# Side-chain swaps in a minibinder against a Streptomyces recombinase family protein

The target is a recombinase family protein from Streptomyces, possibly a single domain of it.

Target sequence: MRIPAQMRRHLPPSTAAYLRCYPYDAAGMPHHHWALDAYARHLNLPLPVVYFDNGRRVHRPEFKRLVRSVAGGQHDIVLIPGPWVFDLHAEQAEQRLRVLTVLGCQVVELPRPPW

Starting binder sequence: SRNYLVEAFDWQAAVLLPAALREGEGSISPESYAREIERQFDVIDEEDEDGRLSREALAILERIIRYLERRSDQPRARRIAALLRELSARLRRR

Backbone model:
Amino acid sequence: MRIPAQMRRHLPPSTAAYLRCYPYDAAGMPHHHWALDAYARHLNLPLPVVYFDNGRRVHRPEFKRLVRSVAGGQHDIVLIPGPWVFDLHAEQAEQRLRVLTVLGCQVVELPRPPW
Amino acid sequence: SRNYLVEAFDWQAAVLLPAALREGEGSISPESYAREIERQFDVIDEEDEDGRLSREALAILERIIRYLERRSDQPRARRIAALLRELSARLRRR
Repeated sequence: MRIPAQMRRHLPPSTAAYLRCYPYDAAGMPHHHWALDAYARHLNLPLPVVYFDNGRRVHRPEFKRLVRSVAGGQHDIVLIPGPWVFDLHAEQAEQRLRVLTVLGCQVVELPRPPW
Repeated sequence: SRNYLVEAFDWQAAVLLPAALREGEGSISPESYAREIERQFDVIDEEDEDGRLSREALAILERIIRYLERRSDQPRARRIAALLRELSARLRRR
């Protein structure tokens, strides 16, 4: 069966975003997602597929899902507010950033909001 | 050098602010916004050994307050600024 990449998921490669919140608040998560979407739109960027982890959890199921999606060719760009989403410790944050870049994904750090 | 905990605070405080300034669906109240800021300071305080992280975060909070005070034509901006100044005063006393 011959299916274009967008029809396999019905989408071409898309922009992803990765977030972690501190502290984690399940009720607040939609606000962070909406704010990211609004910020991407304000910067004239594609609306991303958002992967969102609890900042207090040891394991990072959404980061793992992001890595699998990138390895599968679903994303070639990942937007982040800053490397702190990967870890608050710089060495660990760089290790996670390298996982994505080794797979050929560009990691783009968003500018700080002007306000 | 970069302090990732302070950067996380800066981003999260700034990104939620439009929701706190709007009315209607998808908004958060000024009080909810101020409580979120306070919760983030609890995280910073837990990690702060010599007060440096708290001082950096308080400087960011002051920048946000001044931004809101320059928008005095908006009642919600005035309300948020007042709540954040009360919070800042409490945080500086500890």

All structures and binding changes described here were predicted by computation, and none was checked experimentally.

1. A8G/D10N/A14G, in the binder's first helix, gave a better predicted binder and was kept. Both glycines gave up most of the alanines' contact with the target. N10 traded a salt bridge to target R112 for contact with P113 and a hydrogen bond to W115. Binder R2 and Y4 also gained backbone hydrogen bonds to target A90 and L88, so the smaller side chains may have let the helix settle differently.

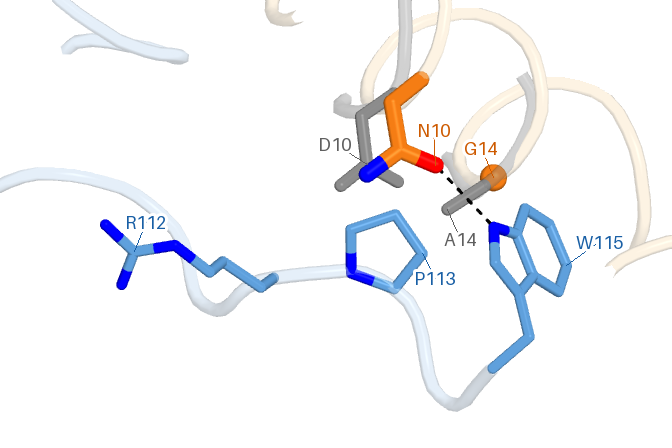
D10N and A14G near target R112, P113 and W115, with old side chains gray, new ones orange and target residues blue. These views use one predicted model apiece and draw its polar contacts as dashes; the discussion ignores those that don't recur across predictions.

2. G8D/I60F/R63A ranked far lower, and no reliable bound structure emerged. Binder G8 had lain near target Y22 and W84, while R63, in the third helix, had hydrogen-bonded to the backbone of target W115. Losing that bond, placing a charge beside aromatic rings or enlarging binder residue 60 could each have been costly.

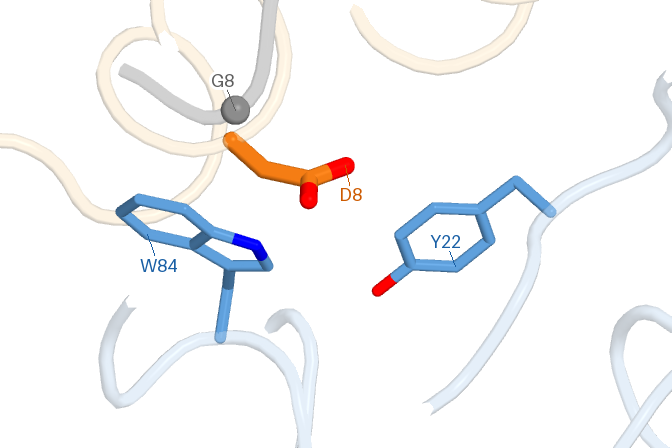
G8D beside target Y22 and W84.

3. N3F/Y4F/Q40V left predicted binding about the same and was not kept. Binder F3 lay against target L88 and H89, and V40 against target Y24. F4 retained most of the tyrosine's contacts but lost target A93 and a hydrogen bond to Y22. Gains and losses may have cancelled.

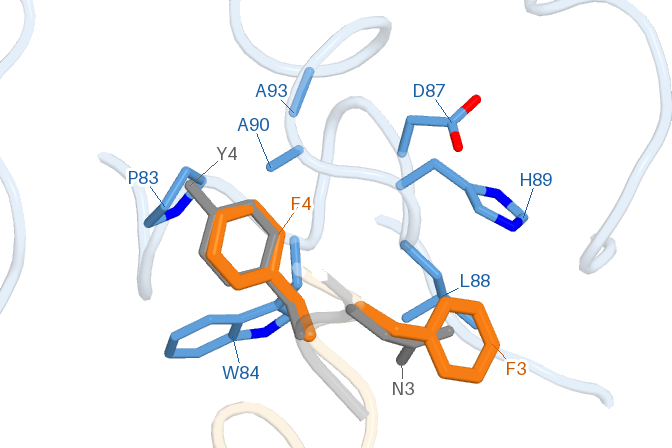
Y4F and N3F near target P83, W84, L88, H89 and A90.

4. V15M/I64L made no appreciable difference to the ranking and was set aside. Binder M15 met target H31, H32 and A35 just as valine had, and L64 still rested against target W115. Both sites apparently tolerated another nonpolar shape.

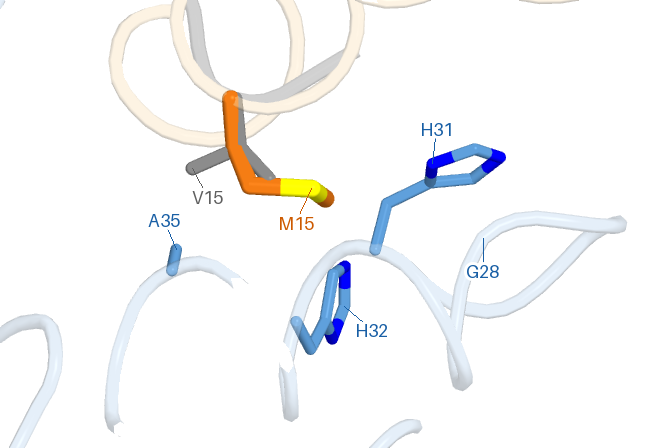
V15M beside target G28, H31, H32 and A35.

5. N10E/L16F ranked level with the best design so far, which stayed in place. Binder E10 kept the hydrogen bond to target W115 and added a salt bridge to R112, while F16 extended from target H31 to G28. Binder V15 lost target A35, and the new contacts brought no net benefit.

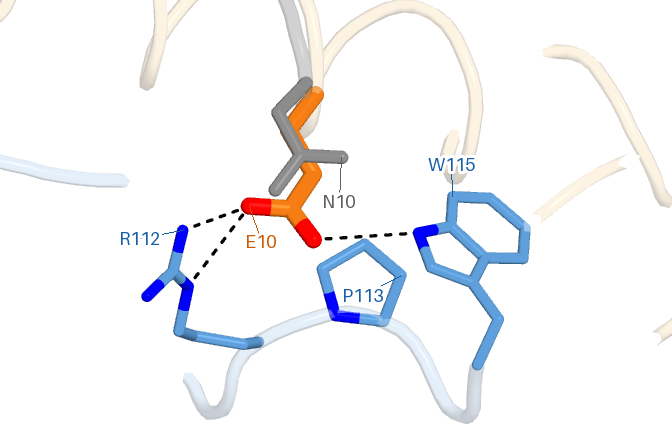
N10E near target R112, P113 and W115.

6. With N10I/R63W, the modelled interaction got weaker. Binder I10 stayed against target P113 and W63 against target W115, but the hydrogen bonds that both positions had made to W115 disappeared. Nonpolar contact seemed a poor substitute for polar pairing at this end of the target.

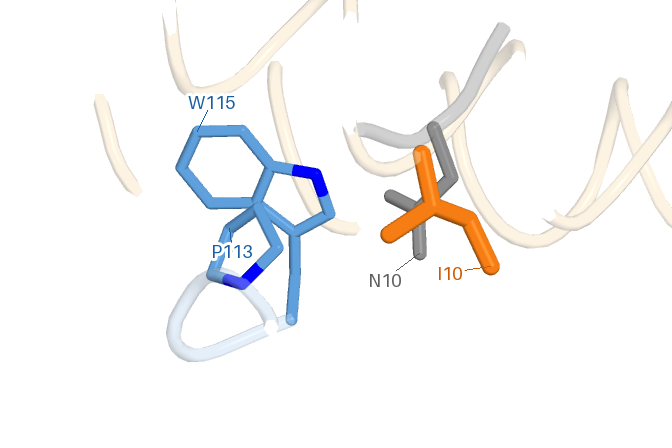
N10I beside target P113 and W115.

7. G14L/Y67I was a poorer predicted binder. Leucine pressed against target P113 and W115, which glycine had only grazed, whereas I67 lost most of the tyrosine's contact with target P114 and W115. The binder shifted, and its N10 lost the hydrogen bond to target W115. Crowding at 14 or removal of the ring at 67 could explain the result.

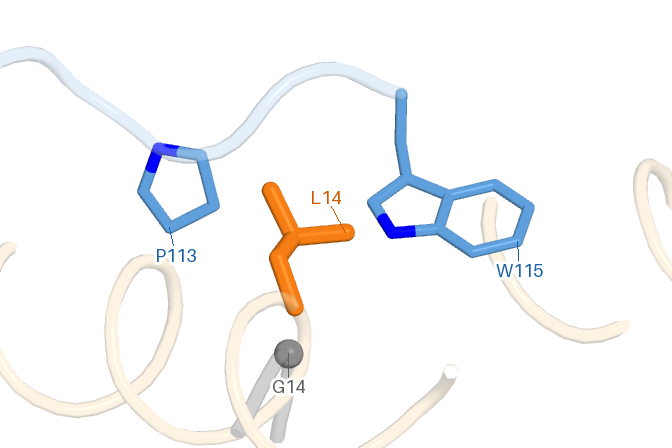
G14L beside target P113 and W115.

8. G8M/Q12N produced a predicted gain and became the best design so far. Where glycine had made little contact, the flexible, nonpolar M8 reached target Y22, W84 and L88. The shorter N12 withdrew from target D25 and only brushed H32, and binder R39 formed a salt bridge to D25. Either swap could have supplied the gain.

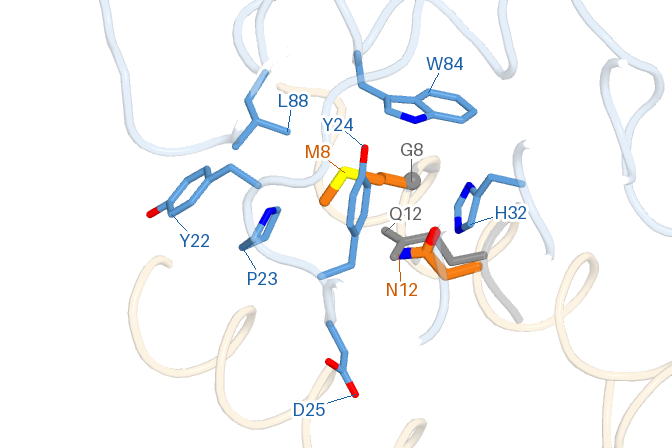
G8M and Q12N among target Y22, Y24, D25, H32, W84 and L88.

9. N3S/M8G ranked higher again and was carried forward. Binder S3 made little contact, like the asparagine before it. G8 surrendered the methionine's nonpolar contacts but made a backbone hydrogen bond to target Y24, and binder E36 gained one to the backbone of target D25. Binder L16 and I28 also met target G28 and H31, respectively. With N12 present, glycine may have allowed a closer approach.

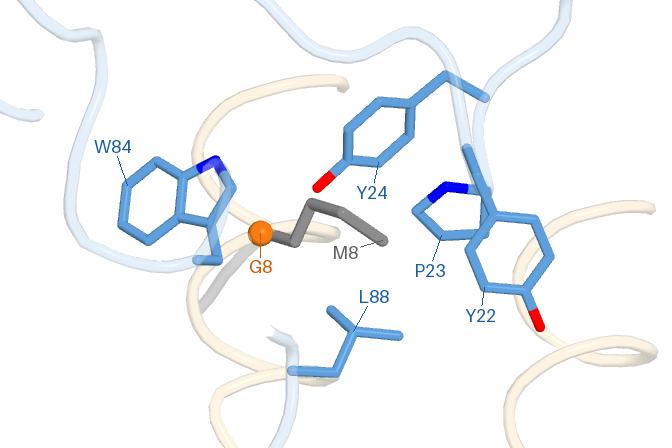
M8G near target Y22, P23, Y24, W84 and L88.

10. G8A/S72P had essentially no effect on predicted binding and was not retained. Binder A8 preserved the backbone hydrogen bond to target Y24 and touched both Y24 and W84, suggesting room for a methyl group. Binder loop position 72 had no consistent target contact as either residue.

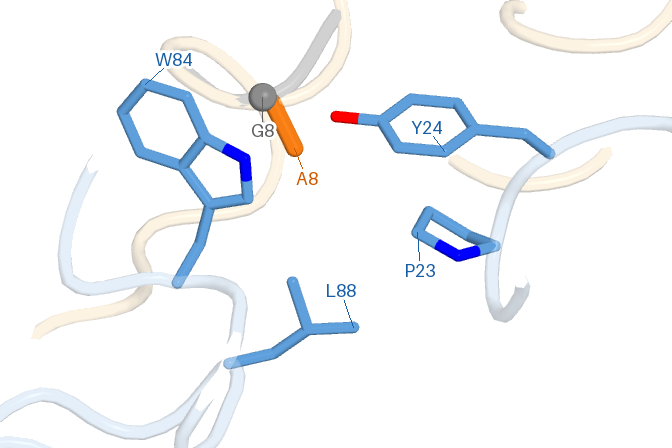
G8A near target P23, Y24, W84 and L88.

11. Predicted binding was much weaker for L5N/V15A. The polar N5 largely lost the leucine's contact with target L88, although A15 still touched target H32. The hydrogen bonds from binder G8 and E36 also vanished. New salt bridges to target R112 and D25 did not compensate, suggesting that nonpolar bulk at one or both positions helped seat the first helix.

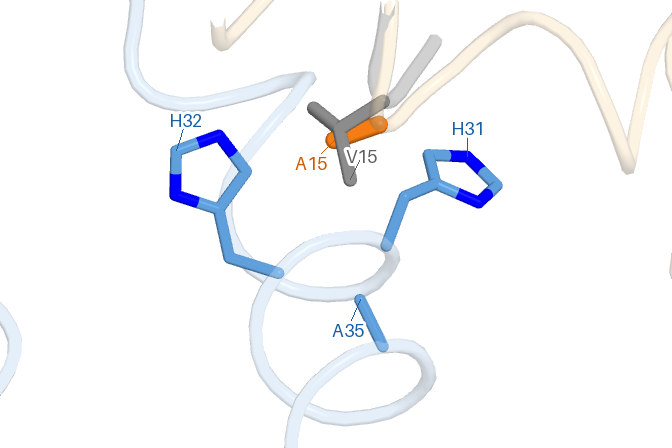
V15A beside target H31, H32 and A35.

12. F9Y/E36H brought a large predicted loss. Binder Y9 lacked even the phenylalanine's faint contact with target Y24. H36, in the second helix, touched target A27 instead of hydrogen-bonding to the D25 backbone. Binder G8 and R39 also lost hydrogen bonds to target Y24 and P23, so the fit along this target loop appeared to loosen.

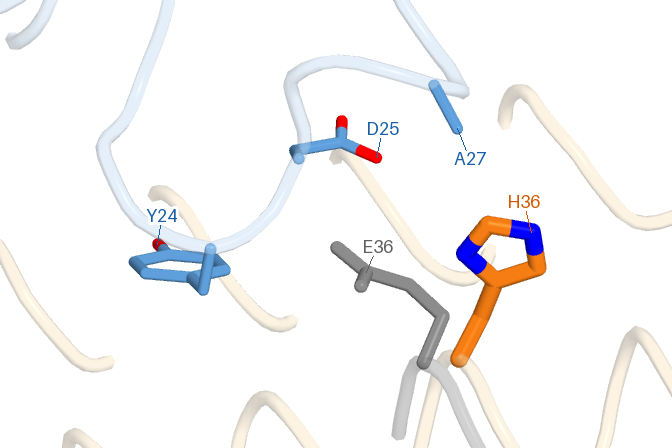
E36H near target Y24, D25 and A27.

13. The variant N10S/Y33F/E36F ranked far below the best design so far. Binder S10 kept the hydrogen bond to target W115 but lost P113, and position 33 had no lasting target contact before or after. F36 lay against target D25, but its ring could not replace the glutamate's hydrogen bond. Binder G8 again lost its bond to target Y24.

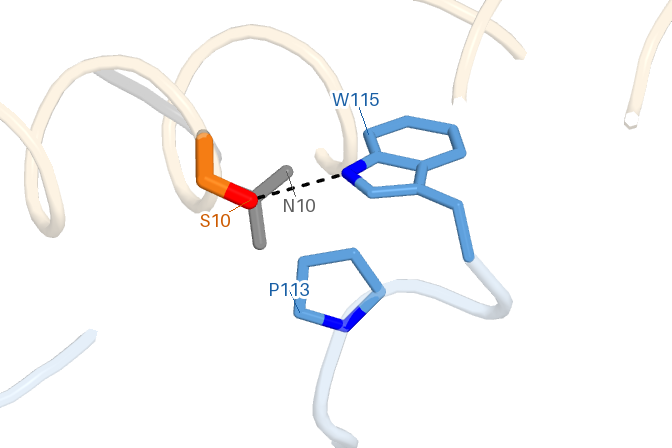
N10S beside target P113 and W115.

14. The modelled interaction got much weaker with R2I/L16S. Binder I2 lost the backbone hydrogen bond to target A90, and the small, polar S16 gave up target G28 and most of its contact with H31. Binder I28 lost target H31 too, and E36 lost its hydrogen bond. Two separate parts of the interface suffered, so neither swap could be singled out.

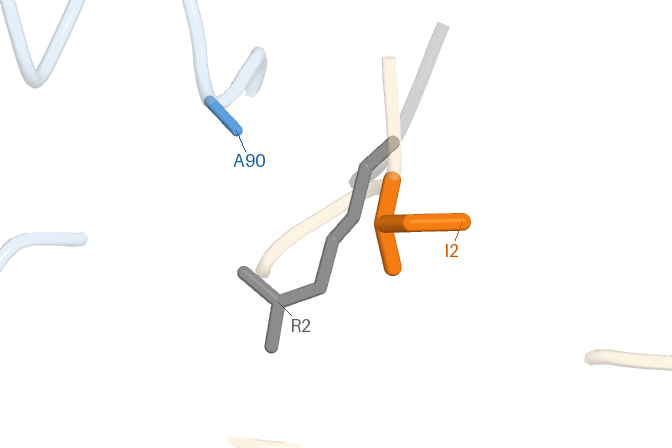
R2I beside target A90.

15. A13V/E36Q gave weaker predicted binding. Binder position 13 only grazed target W115 with either residue. Q36 removed a negative charge near target D25, which might have seemed helpful, but it also lost the hydrogen bond to that residue's backbone. Binder R39 exchanged its bond to the target P23 backbone for a salt bridge to D25. The backbone bonds may have mattered more than the charge pairing.

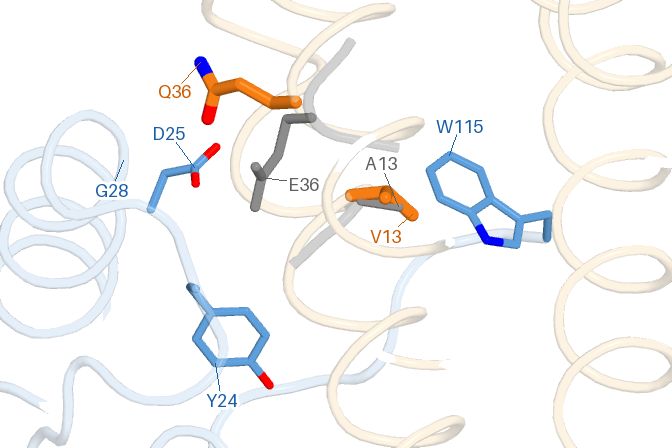
E36Q and A13V with target Y24, D25, G28 and W115.

16. G8M/N10D/I64M ranked lower. Binder D10 and M64 kept their predecessors' contacts. M8 met target Y22, Y24, W84 and L88, but the backbone hydrogen bond to Y24 was lost, as was the one from binder E36 to target D25. Methionine had been part of a gain in variant 8, so its effect probably depended on the accompanying residues.

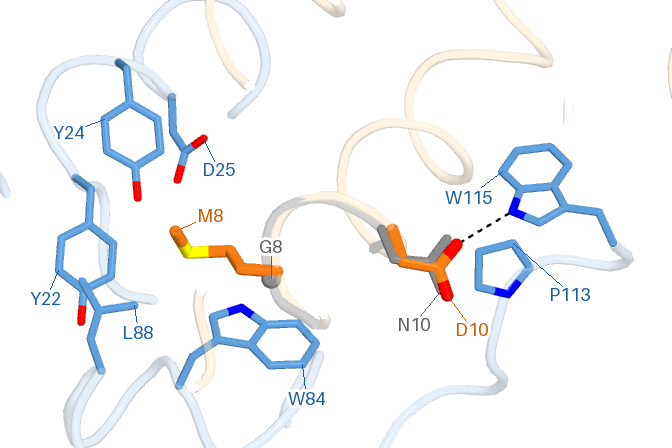
G8M and N10D with target Y22, Y24, D25, W84, L88, P113 and W115.

The best design overall was variant 9, which carried N3S/A8G/D10N/Q12N/A14G. It ranked far higher than the start, and its interface was predicted with confidence.

Final binder sequence: SRSYLVEGFNWNAGVLLPAALREGEGSISPESYAREIERQFDVIDEEDEDGRLSREALAILERIIRYLERRSDQPRARRIAALLRELSARLRRR

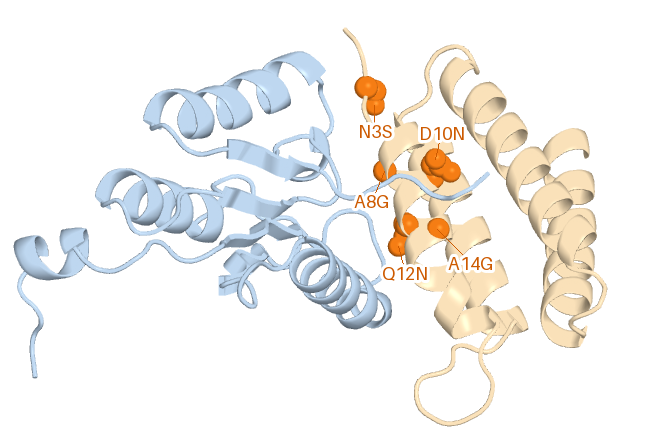
The final complex, with the target pale blue, the binder pale orange and side chains that differ from the start as orange spheres.

The predictions favored nonpolar contact supported by specific hydrogen bonds, although swaps were always made in groups and individual roles remain inferences. Binder Y4, L5 and W11 supplied aromatic and aliphatic cover around target W84 and L88, with the backbones of binder R2 and Y4 bonded to target A90 and L88. Beside target H31 and H32, binder positions 15 and 16 suited nonpolar side chains of at least moderate size. Binder L17, I64 and Y67 surrounded target W115, which also favored hydrogen-bonding partners at binder 10 (asparagine or glutamate) and 63 (arginine).

Along target P23 to D25, the preferred arrangement had glycine or alanine at binder 8, a short polar N12 that also bonded to target H32, and E36, R39 and Q40 bonded to the target backbone. The predictions argued against replacing E36 merely to relieve like charges, putting small or polar residues at binder 5, 15 and 16, or enlarging G14 while removing the ring of Y67. Extra salt bridges were no dependable route to stronger predicted binding.